The starting design is a 231-residue antibody Fv, modelled with VH against a largely acidic helical face of its target and VL mostly over an adjoining loop. The target is the pentacotripeptide-repeat region of PRORP domain-containing protein from Mesangiospermae, and the sequence used may be just one domain of it.

Target: MIDGTIEPTIVTYTTLIDGLCSTGKHDEALVLWEEMEKKGCIPNRIAYMALISGLCKCNKADIGLDYFHEMEEKEMKPDVFQKMLAPERRNNKDV

Starting design: VH: EVQLVQSGGGLVQPGRSLRLSCTASGFTFSYHEMSWVRQAPGKGLEWVGFIKSMIRGYTTEYAASVKGRFTISRDDSKSIAYLQMNSLKTEDTAVYYCTRIGNYTAYWGQGTLVTVSS VL: DVVMTQSPLSLPVTPGEPASISCRSSQSLLTSNGNSLLDWYLQKPGQSPQLLIYLASYRASGVPDRFSGSGSGTDFTLKISRVEAEDVGVYYCMQRAQYDQYTFGPGTKVDIK

This is the structural model for those sequences.
């Protein structure tokens, strides 16, 4: 049990952020989110939804919207966007 | 849509002062760090300094070339970042950009020309 | 202070051909989570800079997949698999690993020969 040298994972950060938001400490949760990012720990969709939900529960829906927008921008890449616009072929229907 | 709109440039004599403004919209301004970056004519980009967000206590850092002469501040109620430039030198002649440099995104103003010439 | 260098400083290219730009940092930009705090920007003629690559290898929103970044720690590369005319401009690497400063490289001017 050596905690001083272990780097937190995205799961650890998400748990702490959720806990901070549930006690009304949304500013501390956002500081922790920034620290996670500065360490190069890239949040996934689950982490974003935990933060956004927590911010909304703290009556900070305006800030939550900023993070929702950020999450969606990260998920819209040109190659994914182009593939989404392409007609979908029904590969399992050979008629 | 995130927008950064700049104003306040111009021609000024060495030793004088100017203040640049950067008006932000489309995001919760008080929760984001803001930077200033300059580009001398025909030269590369040079980071000037930043001011941290409200939750980071509005702390500032500056490039050595401007430290002690330039001051970055912000008015979160108006969503404006400022660059106060004192004791201007001819080598401060540049296009000045305000920018929001994030971890996955970056937004830049249109740039404001400052010319320091006798 | 971190010193950033780029090579080459000028890169004439033929449309349709690949291009490669190198960036080197005097100090490691590596985080404990294995990512490097190194971004790539493109400044097209007459425009403000735009983000292309963050964390050494991730494409920013809207950036075509012909752009790719690689490298870690101190040595980084930006590649364009097939250069297009709209890719003309100056490419900068930038470090944000230091808590008290950001640093741009000197820039690589990509031009059509």
């Amino acid at each position: 049990m050596i905690d001083g040298t272990i780097e937190p994972t995205i799961v650890t950060y998400t748990t702490l952020i959720d806990g901070l938001c549930s006690t009304g400490k949304h500013d501390e949760a956002l500081v922790l989110w920034e620290e996670m990012e500065k360490k190069g720990c890239i949040p996934n969709r689950i982490a974003y939804m935990a933060l956004i939900s927590g911010l909304c529960k703290c009556n900070k829906a305006d800030i939550g919207l900023d993070y929702f927008h950020e999450m969606e921008e990260k998920e819209m890449k040109p190659d994914v966007f182009q593939k989404m616009l392409a007609p979908e072929r029904r590969n399992n229907k050979d008629v | 849509e995130v927008q950064l709109v700049q104003s306040g440039g111009g021609l000024v004599q060495p030793g004088r002062s100017l203040r640049l403004s950067c008006t932000a919209s489309g995001f919760t301004f008080s929760y984001h760090e803001m930077s200033w970056v300059r580009q001398a004519p025909g030269k590369g980009l040079e980071w000037v300094g930043f001011i941290k967000s409200m939750i980071r206590g509005y702390t500032t850092e500056y490039a050595a070339s401007v430290k002690g002469r330039f001051t970055i501040s912000r008015d979160d109620s108006k969503s404006i970042a400022y660059l106060q430039m004192n004791s201007l030198k001819t080598e401060d002649t540049a296009v000045y950009y305000c920018t929001r440099i994030g971890n996955y995104t970056a937004y830049w103003g249109q740039g404001t020309l400052v010319t320091v010439s006798s | 202070d971190v010193v950033m260098t780029q090579s080459p400083l000028s890169l004439p290219v033929t449309p349709g051909e690949p291009a490669s730009i190198s960036c080197r940092s005097s100090q490691s930009l590596l985080t404990s989570n294995g990512n490097s705090l190194l971004d790539w920007y493109l400044q097209k003629p007459g425009q403000s800079p735009q983000l292309l690559i963050y964390l050494a290898s991730y494409r920013a929103s809207g950036v075509p997949d012909r752009f790719s970044g690689s490298g870690s720690g101190t040595d980084f590369t930006l590649k364009i698999s097939r250069v297009e005319a709209e890719d003309v401009g100056v490419y900068y690497c930038m470090q944000r690993a230091q808590y008290d400063q950001y640093t741009f490289g000197p820039g690589t001017k990509v031009d059509i020969k």

All structures and outcomes here are computer predictions, and none has been measured. Numbering is sequential along each chain, without an antibody scheme. Binder residues are marked VH or VL, and unmarked residues belong to the target.

VH T28 and VH Y31 hydrogen-bond to target D66 and D27 respectively, the tyrosine also covering L30 and I63. VH R56 pairs with E34 and E35, while CDR-H3 reaches E37, E70, E73 and K74. CDR-L1 follows the target from K39 to C41, and CDR-L2 rests on I42. Each step mutates the incumbent, the best design so far, and is compared with it.

Adding VH N103L in step 1 should make binding little different. The asparagine hydrogen-bonds to target E37, whereas leucine lies against both E37 and I42. The binder shifts, VH K52 finds a salt bridge to E34, and VH Y104 lets go of E37. These gains and losses may roughly cancel, and the starting design remains the incumbent.

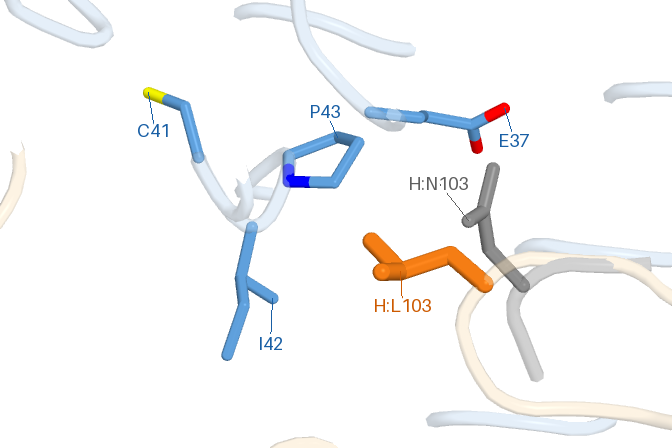
VH N103L near target E37, I42 and P43, with the old side chain gray, the new one orange and target residues blue. Dashes in these pictures mark polar contacts in a single prediction; the description keeps to bonds found in a majority of the models.

Step 2 introduces VH Y31L, VL N35Y and VL Y58I, which together sharply lower predicted affinity. The original residues supply hydrogen bonds to target D27 and the G40 backbone, plus contacts with L30, I63 and I42. The variant cannot be placed reliably on the target, so its contacts are unknown and no single mutation can be blamed. All three are dropped.

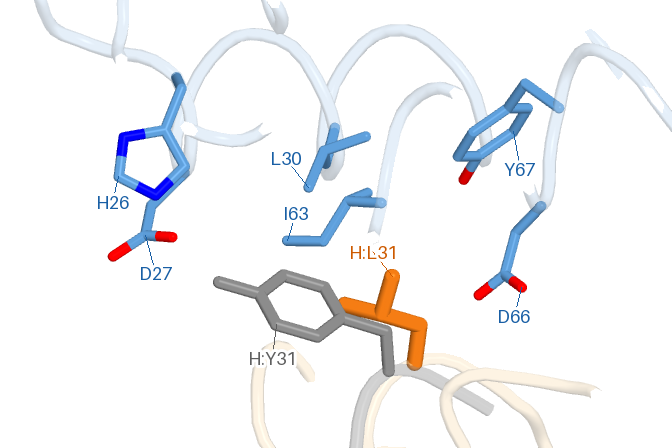
VH Y31L with target D27, L30, I63 and their neighbours.

In step 3, predicted binding by the VL T31R variant trails that of the incumbent. Threonine sits against target K39 and G40 and hydrogen-bonds to the K39 backbone. A long, positive side chain may be unwelcome beside a lysine, but there is no dependable model of the complex to confirm this. Threonine stays.

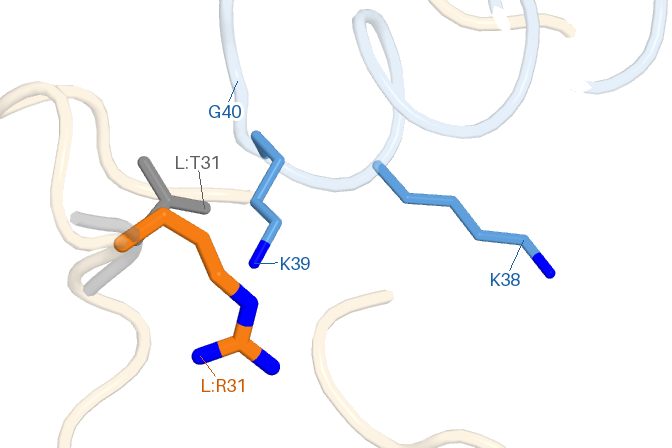
VL T31R beside target K38, K39 and G40.

In the step 4 model, VH G102K with VH N103L appears to leave the binder far better at binding. Where glycine makes no lasting contact, lysine forms salt bridges to target E37 and E70. Leucine again meets E37 and I42, and VH Y104 gains hydrogen bonds to Y48 and E70. Since the leucine alone is neutral, the gain points to the lysine, alone or in concert with it, probably because it puts a positive charge between two carboxylates. Both mutations are carried forward.

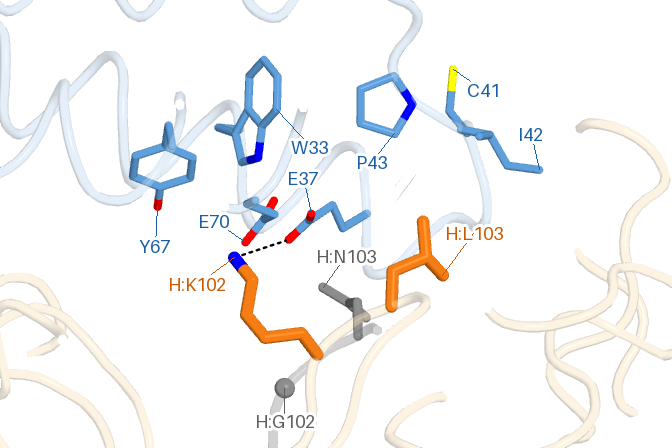
VH G102K and VH N103L among target W33, E37, I42, Y67 and E70.

Predicted affinity for step 5, which combines VH F27R, VH R56I and VH Y104K, is essentially unaltered. VH R27 gains a salt bridge to target D62 where phenylalanine only grazes D66. VH I56 keeps contact with V31 but gives up the bridge to E34, and VH K104 loses the tyrosine's bonds to Y48 and E70. The binder also moves, so the tie may conceal opposing effects. The incumbent stands.

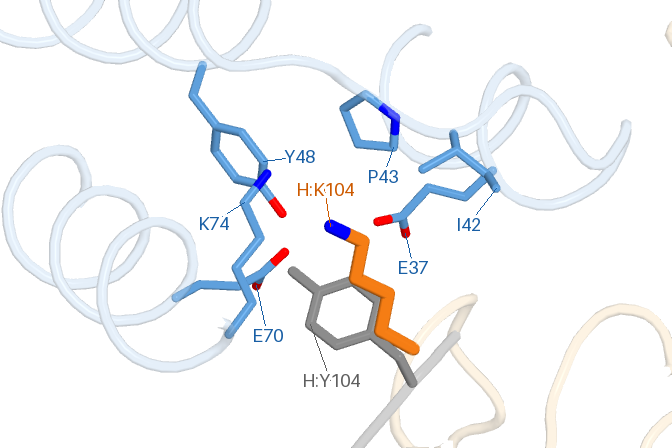
VH Y104K with target P43, Y48, E70 and K74.

Adding VL T31D in step 6 should make binding much weaker. Aspartate still touches target K39 but loses the hydrogen bond to its backbone, and the bridge from VH K102 to E37 also goes. A nearby lysine does not guarantee a useful ion pair. With arginine also faring poorly, this position seems to dislike either charge, and the mutation is discarded.

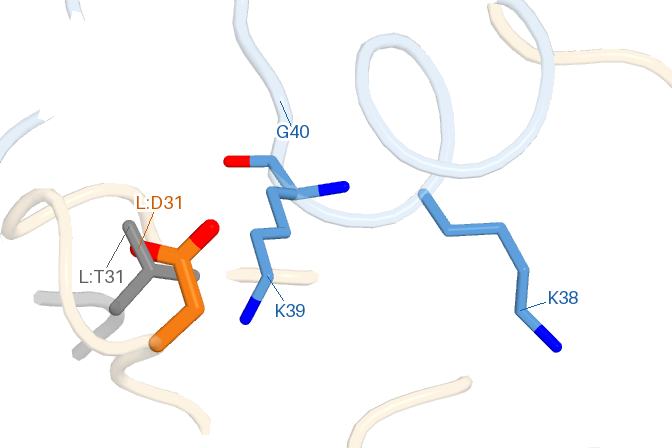
VL T31D beside target K38, K39 and G40.

Introducing VH Y31Q, VH L103M and VL N33K in step 7 greatly lowers computed affinity. Glutamine retains target I63 but loses D27 and L30, and methionine retains E37 but loses I42. The lysine bonds to the backbone of P8, whereas the asparagine holds that of G40. Both the helical face and the loop lose contacts, and the cost cannot be divided among the mutations. None is kept.

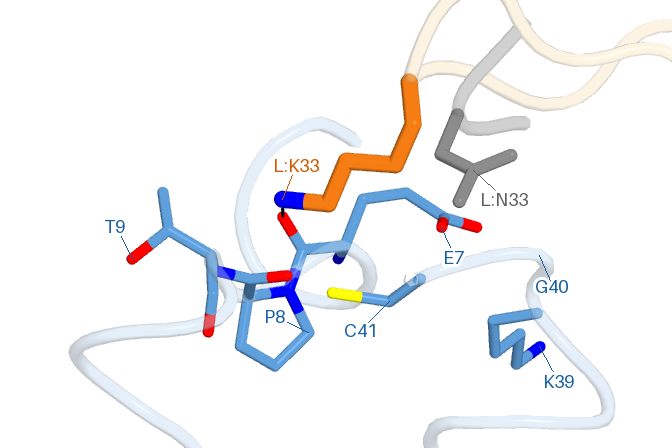
VL N33K with target E7 to T9 and K39 to C41.

In step 8, modelled binding by the VH Y107R variant resembles that of the incumbent, which stays. A hydrogen bond to target E73 becomes a salt bridge, suggesting that either polar partner serves. VH K102 loses its bridge to E37 here too, so that loss alone is unlikely to explain the large drop in step 6.

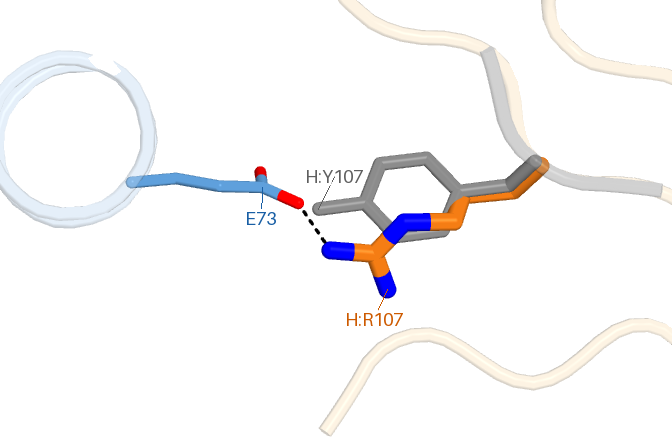
VH Y107R and target E73.

VH Y31L with VL Y58Q, in step 9, appears in the model to leave the binder worse at binding. Glutamine preserves the VL tyrosine's contact with target I42. Leucine keeps I63 but reaches neither L30 nor D27, being shorter than tyrosine and lacking its hydroxyl. That makes the VH mutation the likelier cause, though it is not isolated. Both are set aside.

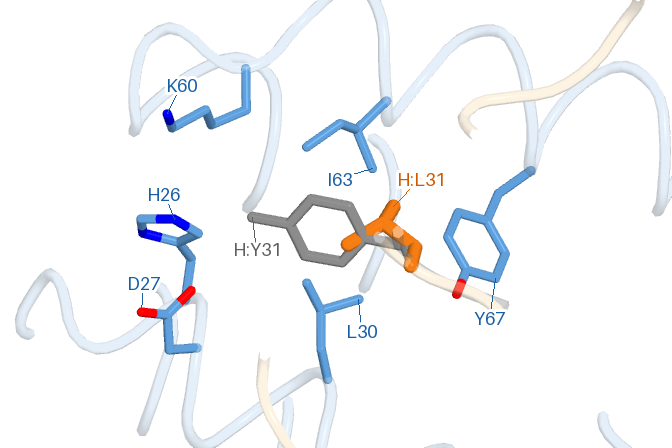
VH Y31L near target D27, L30, K60 and I63.

Expected affinity for step 10, VL L37D plus VL L55Q, is severely compromised. VL residue 37 only brushes target K38 before and after, while VL Q55 keeps I42 and loses G40. Elsewhere, VH L103 leaves I42, and the salt bridges from VH K102 to E37 and from VL D100 to K38 break. The two VL leucines may provide a nonpolar support for neighbouring loops, and both are retained.

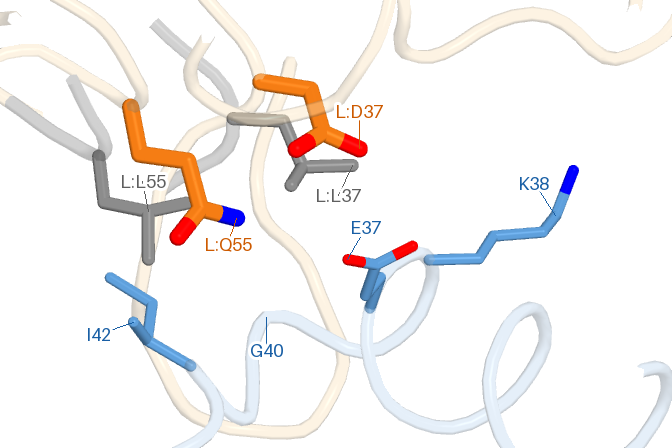
VL L37D and VL L55Q with target E37, K38, G40 and I42.

Adding VH H32Y in step 11 should make binding tighter. Histidine hardly reaches target D66 and Y67, but tyrosine lies against I63 and D66 and hydrogen-bonds to the latter. Its longer side chain plausibly closes a gap while presenting a hydroxyl to the carboxylate. VH K102 also gains a bond to Y67, although VH Y104 loses its bonds to Y48 and E70. This variant becomes the incumbent.

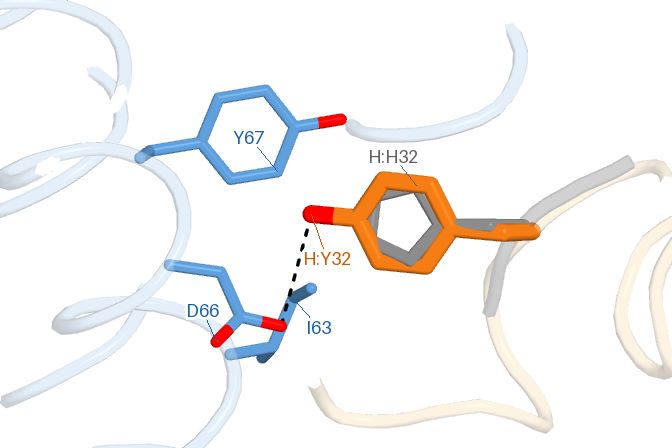
VH H32Y beside target I63, D66 and Y67.

Introducing VH Y31R in step 12 lowers predicted affinity steeply. Arginine still covers target L30 and I63, but the hydrogen bond to D27 disappears with no salt bridge in its place. The binder shifts, costing VH T28 and VH Y32 hydrogen bonds to D66. The rigid tyrosine ring may help seat the whole of CDR-H1 in a way that a flexible chain cannot. The incumbent is unchanged.

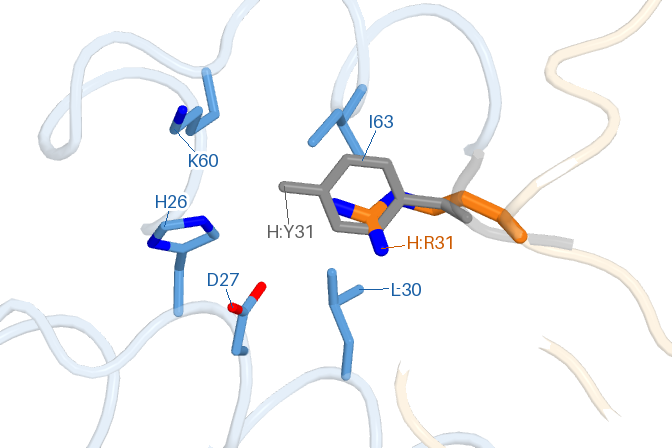
VH Y31R with target H26, D27, L30, K60 and I63.

In step 13, computed binding by the variant carrying VH T28V and VH Y31L falls far behind the incumbent's. Valine keeps the backbone hydrogen bond to target D66 but has no hydroxyl for the side-chain bond. Leucine again loses D27 and L30, and VH Y32 comes away from I63. Removing two hydroxyls that face aspartates probably contributes, though each mutation's share is unknown. Neither is adopted.

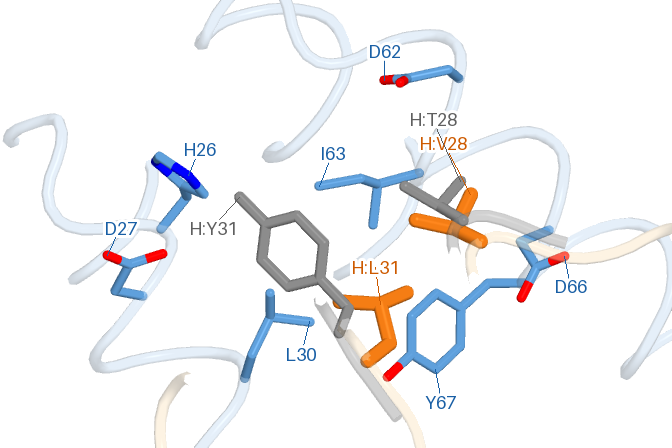
VH T28V and VH Y31L near target D27, L30, I63 and D66.

In the step 14 model, VH Y58S appears to leave the binder no better or worse at binding. Neither tyrosine nor serine makes a persistent target contact from this CDR-H2 position, which is consistent with a large change in size mattering little. The incumbent keeps its tyrosine.

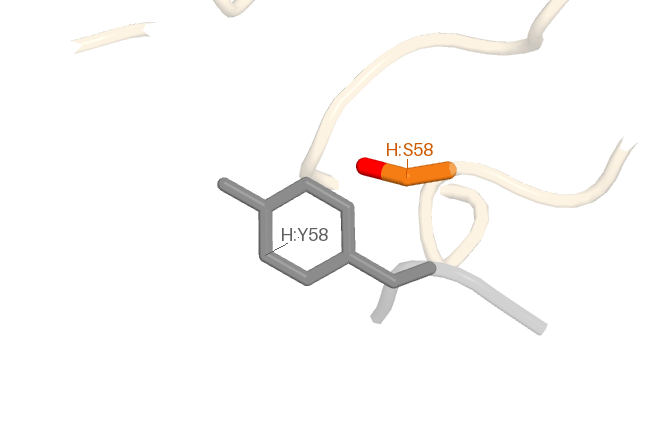
VH Y58S, with no target residue close enough to draw.

Predicted affinity for step 15, comprising VH Y104M, VL T31V and VL Q98H, is improved. The tyrosine by now only leans on target E70 and K74, whereas methionine settles against P43, Y48 and K74, a surface that may suit a flexible nonpolar chain. Valine loses the backbone bond to K39 and scarcely meets that residue, so the bond is dispensable in this combination. VL residue 98 has no stable contact in either form, and VL Y54 newly touches I42. Methionine is a plausible contributor but is never tested alone, and all three mutations pass into the incumbent.

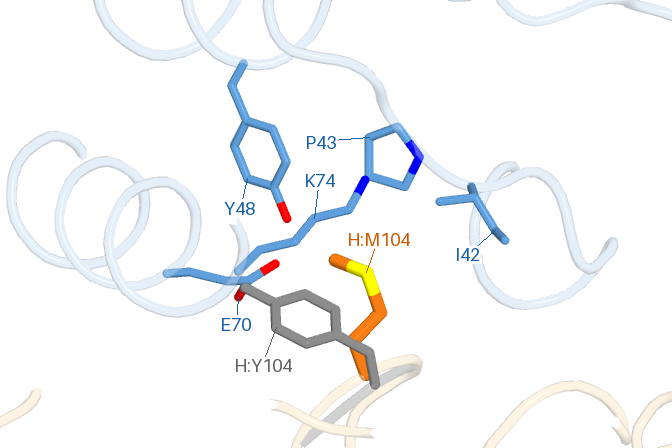
VH Y104M near target P43, Y48, E70 and K74, with the old binder overlaid on the new pose.

Adding VL Y54K in step 16 should make binding weaker. This framework tyrosine rests on target I42, and lysine finds no steady partner. VH M104 also loses Y48, and VL D100 loses its bridge to K38. An aromatic ring probably suits the nonpolar isoleucine better than a charged chain does, and the mutation is dropped.

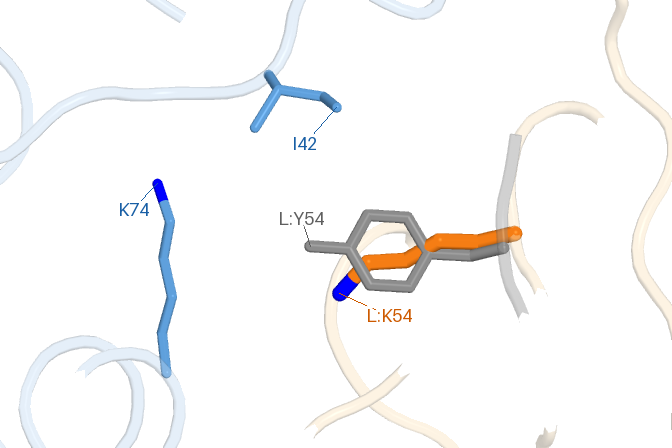
VL Y54K with target I42 and K74.

The best design is the one from step 15, predicted to bind far better than the start and with a confidently modelled interface. It carries VH H32Y, VH G102K, VH N103L, VH Y104M, VL T31V and VL Q98H.

Final design: VH: EVQLVQSGGGLVQPGRSLRLSCTASGFTFSYYEMSWVRQAPGKGLEWVGFIKSMIRGYTTEYAASVKGRFTISRDDSKSIAYLQMNSLKTEDTAVYYCTRIKLMTAYWGQGTLVTVSS VL: DVVMTQSPLSLPVTPGEPASISCRSSQSLLVSNGNSLLDWYLQKPGQSPQLLIYLASYRASGVPDRFSGSGSGTDFTLKISRVEAEDVGVYYCMQRAHYDQYTFGPGTKVDIK

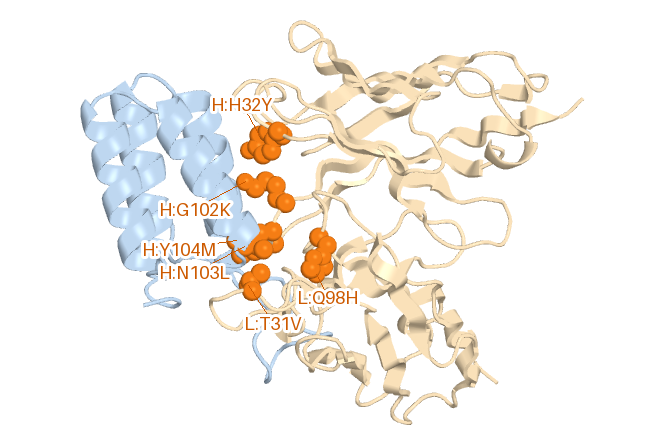
The final complex, with the target pale blue, the binder pale orange and side chains that differ from the start as orange spheres.

Against the target's acidic helices, the predictions favor hydroxyl groups and a precisely placed positive charge. VH K102 bridges E37 and E70, VH T28 and VH Y32 bond to D66, and VH Y31 bonds to D27 while covering L30 and I63. VH R56 pairs with E34 and E35, though its own contribution is not isolated, and VH position 107 accepts tyrosine or arginine opposite E73.

Around the target loop, they favor nonpolar and aromatic side chains: VH L103, VL Y54, VL L55 and VL Y58 on I42, and VH M104 by P43 and Y48. Alongside these, VL N33 and VL N35 hold the G40 backbone, and VL position 31 does best with something small and uncharged.

The changes to avoid are a charge at VL position 31, lysine at VL position 54, polar replacements for VL L37 and VL L55 together, and removal of VH Y31, since every variant tried without that tyrosine is predicted to bind less well.